# Designing a minibinder against a DUF4439 protein

The target is a DUF4439 domain-containing protein from Pseudonocardiaceae.

Target sequence: MRSSTTPEPSNARVNADAVEAVQRALAVEHAAEWSYGVASAFVSNGKGLVGEGMDAHRSVRNSTEQMLRDSGATPVPPQPAYRVPKPVTDAASAAALLVIAESDAAAAWRAVLEHSDDPDLRRFAVEALTSAAVLATRWRVVSGQVPHTVAFPGQSG

Starting binder sequence: MIDEEEISLDRFVDLVILIAAYLMEPDDQDPASLRSRAKEFFEGFPPEELGIAAKVFARVAKFMGLPALDSEEEVEEIVEEVKERRRR

All structures and outcomes described here are computed predictions, and none has been measured in an experiment.

## The near end of binder helix 1

What happens with p.Asp10Trp, which replaces a helix 1 aspartate that forms a salt bridge with target Arg110?

The change is predicted to diminish binding, so the starting design remains the running best. The variant cannot be placed reliably on the target, leaving its contacts unknown. Tryptophan has no negative charge to offer an arginine, and losing that pairing is a likely cost, though the added bulk may also matter.

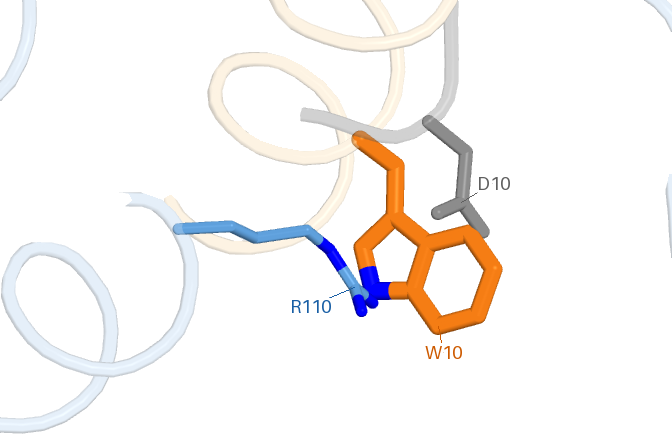
The p.Asp10Trp change beside target Arg110, with the old side chain in gray, the new one in orange and the target residue in blue. Here and below, any dashes link polar atoms that lie close in one sampled model; the discussion ignores those that don't recur across predictions.

How does the design respond to p.Val13Ile, one helical turn along, where the binder's valine rests against target Leu129?

Predicted affinity increases greatly, and Ile13 joins the running best. The isoleucine meets the same target leucine, with no new partner to explain the gain. Its extra carbon probably fills the space more completely while preserving valine's branched, nonpolar character.

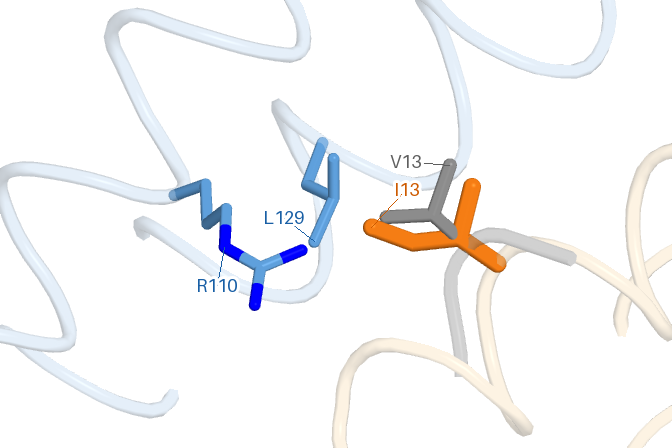
The p.Val13Ile change with target Arg110 and Leu129.

## Along helix 1 and across to helix 3

What follows from combining p.Val16His, p.Pro46Lys and p.Phe63Ser? In helix 1, Val16 lies against target Thr130 and Ala133. Pro46, in a loop, has no consistent partner, while Phe63 in helix 3 covers target Thr130, Ser131 and Val134.

This step comes out far behind the running best in the prediction and is dropped. The binder shifts, with His16 meeting target Leu129, Thr130 and Ala133. Lys46 only grazes target Gln155, as Ser63 does target Thr130 and Ser131. Binder Ala20 gains contact with target Val134, and binder Arg59 trades a salt bridge to target Glu127 for packing against target Val126. A bulkier, more polar residue at 16 and reduced packing at 63 are plausible causes, but neither is isolated.

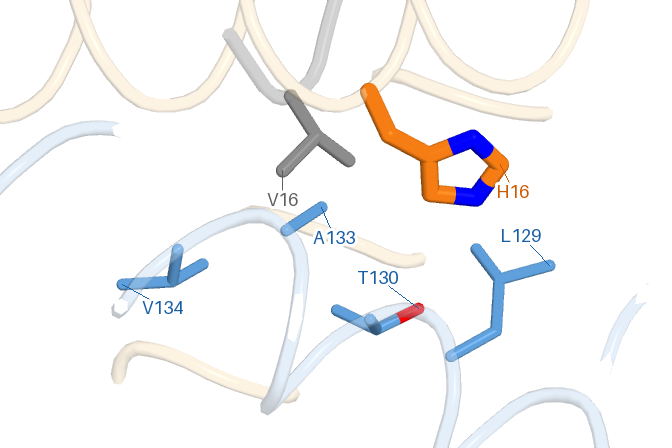
The p.Val16His change among target Leu129, Thr130, Ala133 and Val134.

Where do p.Arg11Val, p.Val16Glu and p.Ile17Gln leave the design? All lie in helix 1, where Arg11 has no regular partner, Val16 contacts target Thr130 and Ala133, and Ile17 brushes target Thr137.

The combination is computed to be strongly unfavorable and is discarded. No dependable binding arrangement emerges. One suspect is Glu16, since burying a charge against threonine and alanine would strip away its water without supplying a countercharge. The other two changes may share the blame.

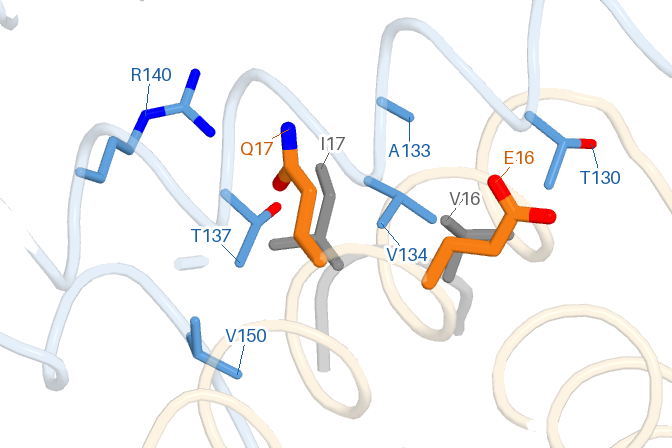
The p.Val16Glu and p.Ile17Gln changes, overlaid on the earlier design's pose, near target Thr130, Ala133, Val134 and Thr137.

What is the joint effect of p.Glu4Lys, p.Leu9Met and p.Ala20Lys? In the current running best, the loop residue Glu4 holds no lasting contact. In helix 1, Leu9 nestles against target Arg110 and Leu113, and Ala20 against target Thr137.

Predicted affinity decreases sharply, and none of the three is kept. The variant's placement is too uncertain for contacts to explain why. This target surface is rich in arginines and may repel added lysines, and a long side chain may not fit where alanine sat. The effect of methionine cannot be separated out.

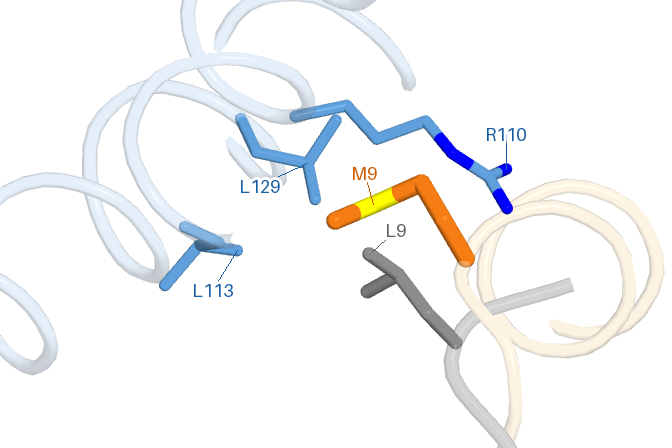
The p.Leu9Met change, overlaid on the earlier design's pose, with target Arg110, Leu113 and Leu129.

## The flanks and binding face of helix 1

What does the charge reversal p.Arg11Glu do, at a binder position with no persistent target contact?

The variant scores below the running best, so Arg11 stays. Glu11 finds no regular partner either. Elsewhere, binder Ala20 gains contact with target Val134, while the salt bridge from binder Arg59 to target Glu127 disappears. The cost may therefore be indirect, as the local contacts do not explain it.

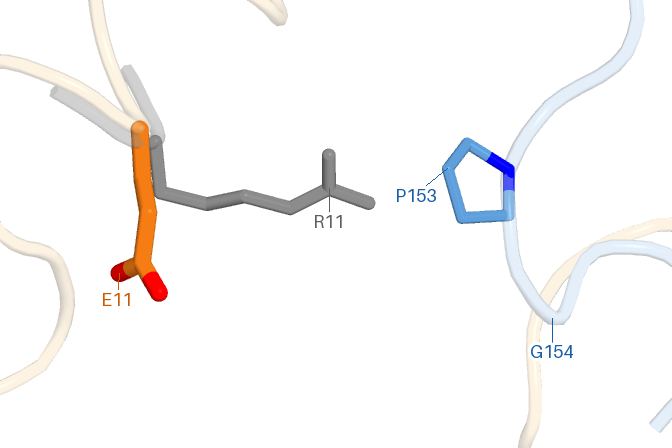
The p.Arg11Glu change with target Pro153 and Gly154.

How does p.Ala21Arg fare, replacing a helix 1 alanine that just reaches target Thr137?

It comes out behind in the prediction and is set aside. Arg21 lies against target Thr137 and Pro147, making more contact than alanine did. Neither partner balances its charge, however, and confining a long, charged side chain may cost more than the packing returns.

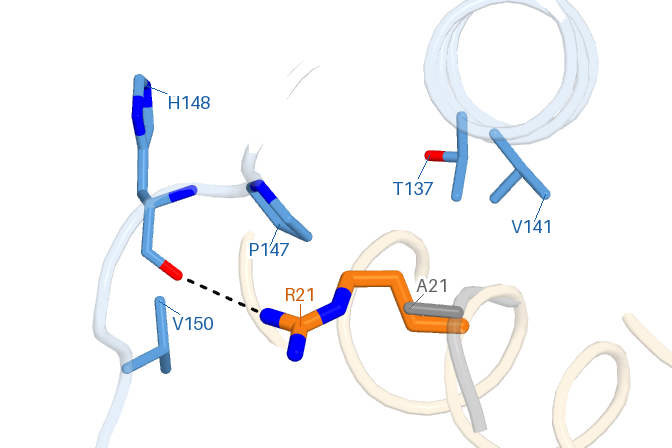
The p.Ala21Arg change near target Thr137, Val141, Pro147, His148 and Val150.

What comes of p.Phe12Tyr, which adds a hydroxyl to a helix 1 ring that leans on target Leu129?

The change is predicted to boost binding, and the running best now carries Tyr12 alongside Ile13. The ring sits against target Val126, and the tyrosine forms a hydrogen bond with target Thr130. Tyrosine probably suits this spot because it serves both a nonpolar neighbor and a polar one.

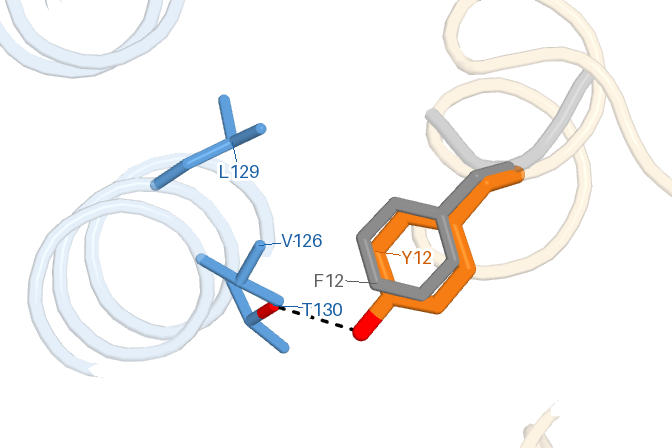
The p.Phe12Tyr change with target Val126, Leu129 and Thr130.

## Helix 3 and the far end of helix 1

How do p.Ile17Met, p.Met24Glu and p.Phe63Leu act together? In helix 1, Ile17 skims target Thr137 and Pro147, and Met24 rests on target Arg138 and Val141. In helix 3, Phe63 spans target Glu127, Thr130, Ser131 and Val134.

The trio is computed to be favorable, and all three changes enter the running best. Glu24 retains both of methionine's partners and adds a salt bridge to target Arg138. Met17 makes light contact with target Ala133, Thr137 and Arg140. Leu63 keeps only target Thr130, and binder Val16 loses touch with target Ala133. The salt bridge is an appealing explanation, since it adds charge pairing while preserving packing, but no change here can be credited alone.

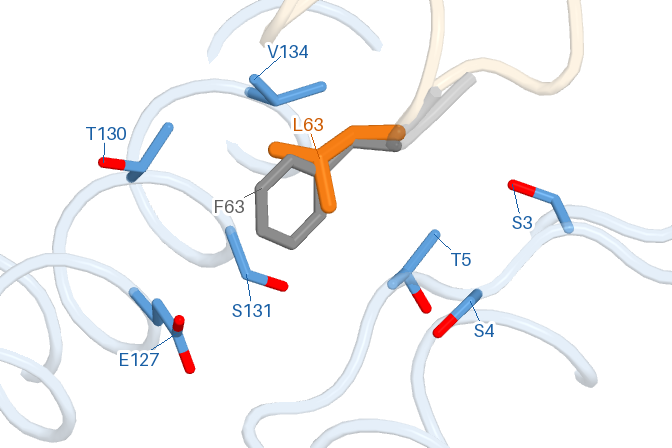
The p.Phe63Leu change with target residues including Glu127, Thr130, Ser131 and Val134.

## The N-terminal loop and the interface margins

What results from p.Glu4Leu, now that this loop glutamate forms a salt bridge with target Arg122?

Predicted affinity is essentially unchanged, and Glu4 is retained. Leu4 settles against target Val126 instead. The nonpolar contact may offset the lost bridge, or this loop position may contribute little either way.

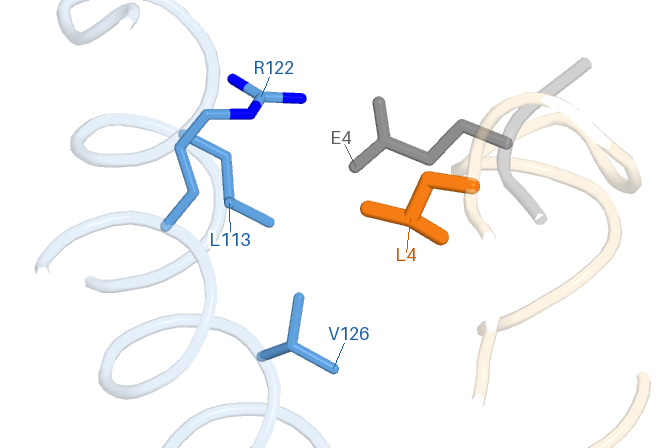
The p.Glu4Leu change with target Leu113, Arg122 and Val126.

What about p.Phe42Leu in helix 2, where the phenylalanine has no sustained contact with the target?

The variant comes out about level in the prediction and is not adopted. Leu42 does not engage the target either, which suggests that the smaller nonpolar side chain leaves the binding face much as it was.

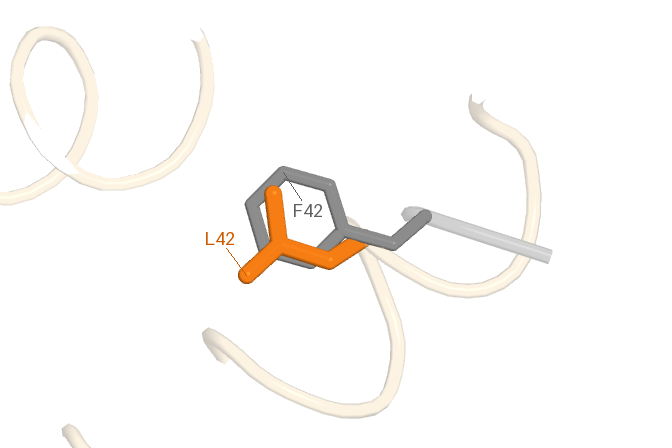
The p.Phe42Leu change, with no target residue close enough to draw.

What happens when p.Glu4Leu is joined by p.Asp10Glu and p.Leu18Phe? Binder Glu4 and Asp10 form salt bridges with target Arg122 and Arg110, respectively, and Leu18 in helix 1 sits against target Phe152.

Together they are predicted to diminish binding, and the running best stands. The binder adopts a different pose: Glu10 pairs with target Arg122, Leu4 grazes target Arg123, and Phe18 lacks a stable partner. Since p.Glu4Leu alone makes little difference, the cost probably comes from the other changes or their combination. Keeping a side chain's charge or nonpolar character need not preserve its fit.

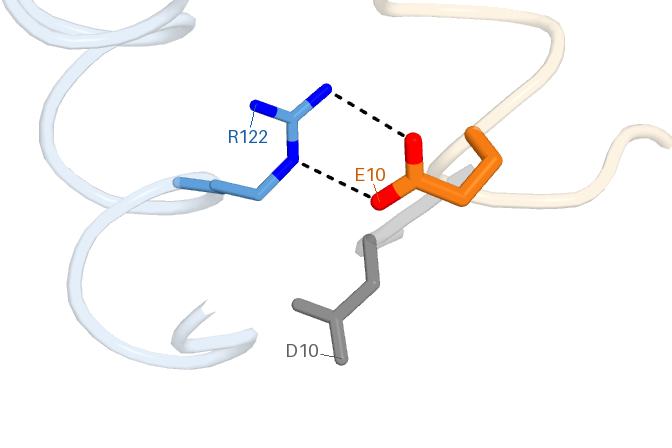
The p.Asp10Glu change beside target Arg122, with the old binder overlaid on the new pose.

How does p.Glu25Phe compare, replacing a helix 1 glutamate with no regular target partner?

It scores about even with the running best, so Glu25 stays. Although it neighbors the binder's Glu24, the new ring finds no lasting contact. Adjacent residues in a helix face different directions, so this one probably points away from the target.

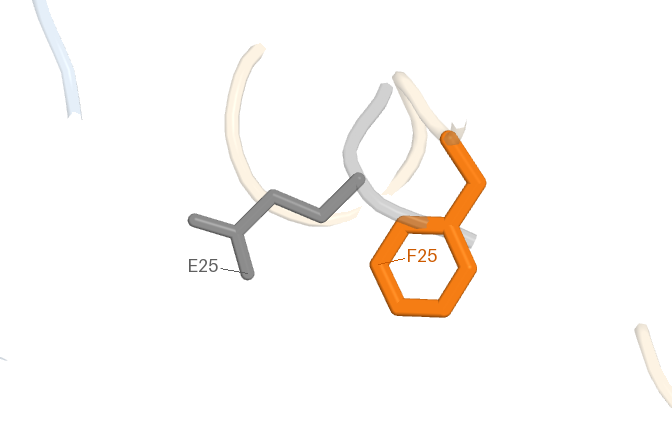
The p.Glu25Phe change, with no target residue near enough to show.

## Helix 3 and neighboring helix 2

What does p.Leu63Thr do, where the helix 3 leucine touches target Thr130?

The change is computed to be roughly neutral, and Leu63 is kept. The binder shifts so that Thr63 meets target Ser131 and Val134, while binder Val60 loses its contact with that valine. The contacts gained and lost may balance, suggesting that position 63 does not require a large hydrophobic residue.

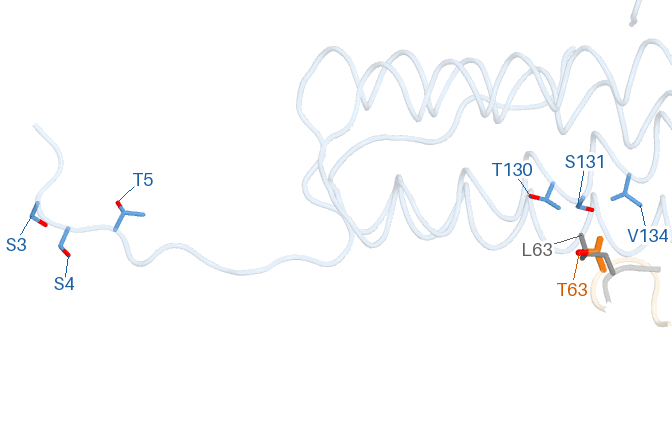
The p.Leu63Thr change with target residues including Thr130, Ser131 and Val134.

What is the effect of p.Glu43Gln, which removes the charge from a helix 2 residue with no consistent target contact?

Predicted affinity holds about steady, and the change is not carried forward. Gln43 also stays out of the interface, so the charge here probably matters little to recognition.

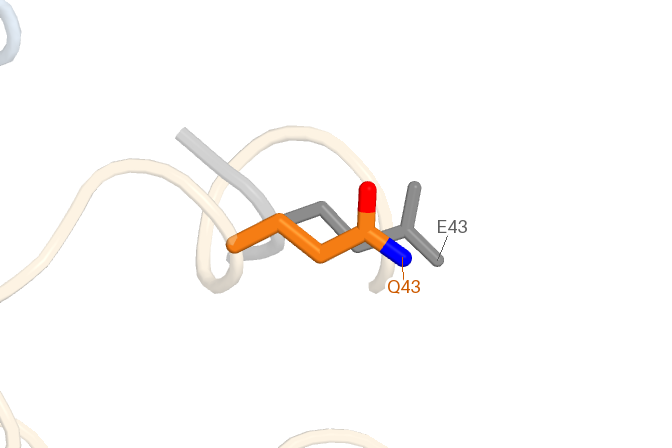
The p.Glu43Gln change, with no target residue within drawing range.

How does the design take p.Met64Asn, where the helix 3 methionine lies across target Val134 and Arg138?

The variant comes out far behind in the prediction, and Met64 stays. Asn64 scarcely reaches either partner, the binder shifts, and its Ile2 picks up contact with target Val126. A short polar amide probably cannot replace methionine's reach over the valine and the carbon stem of the arginine.

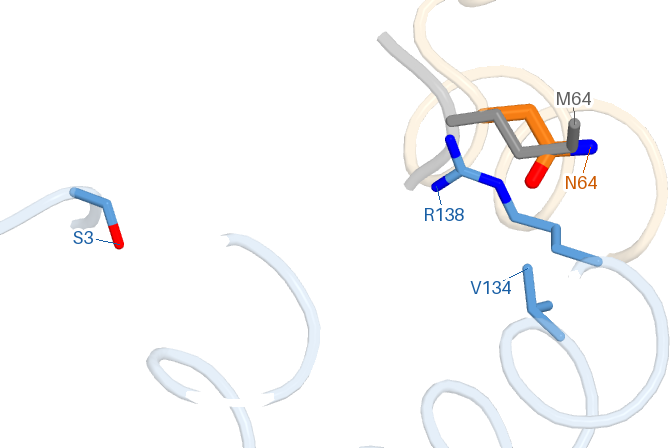
The p.Met64Asn change with target Ser3, Val134 and Arg138.

## The whole interface

The overall best design carries p.Phe12Tyr, p.Val13Ile, p.Ile17Met, p.Met24Glu and p.Phe63Leu. It comes out far ahead of the starting design in the prediction, with a confidently modelled interface.

Final binder sequence: MIDEEEISLDRYIDLVMLIAAYLEEPDDQDPASLRSRAKEFFEGFPPEELGIAAKVFARVAKLMGLPALDSEEEVEEIVEEVKERRRR

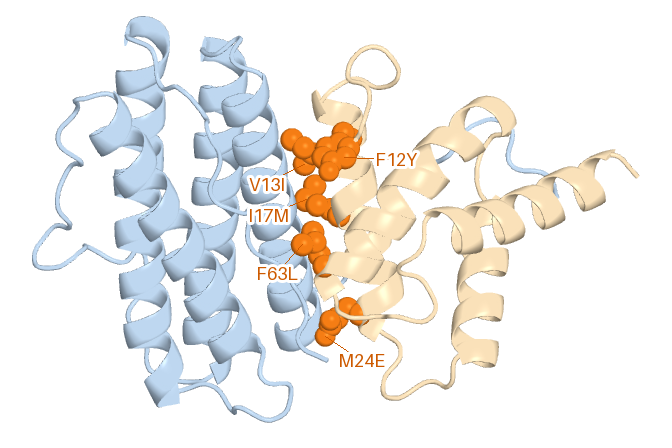
The final complex, with the target in pale blue, the binder in pale orange and side chains that differ from the start as orange spheres.

The predictions favor a closely fitted, largely nonpolar face built from binder helices 1 and 3. The clearest evidence supports isoleucine at 13 against target Leu129, a long nonpolar methionine at 64 against target Val134 and Arg138, and tyrosine at 12 to hydrogen-bond with target Thr130. Small nonpolar residues at 16 and 20 also appear suitable, though they are changed only in combinations. Further packing joins binder Leu9 to target Arg110 and Leu113, binder Leu18 and Phe45 to target Phe152, binder Arg59 and Leu63 to target Thr130, and binder Val60 to target Val134.

Around that face, the predictions favor acidic residues that reach target arginines: Asp10 for target Arg110 and, less certainly, Glu24 for target Arg138. Glu4 pairs with target Arg122 but appears replaceable, and binder positions 25, 42, 43 and 63 tolerate the single changes tried. The predictions argue against tryptophan at 10, glutamate at 11, arginine at 21 and especially asparagine at 64, and they suggest caution with larger polar or charged side chains at 16 and 20.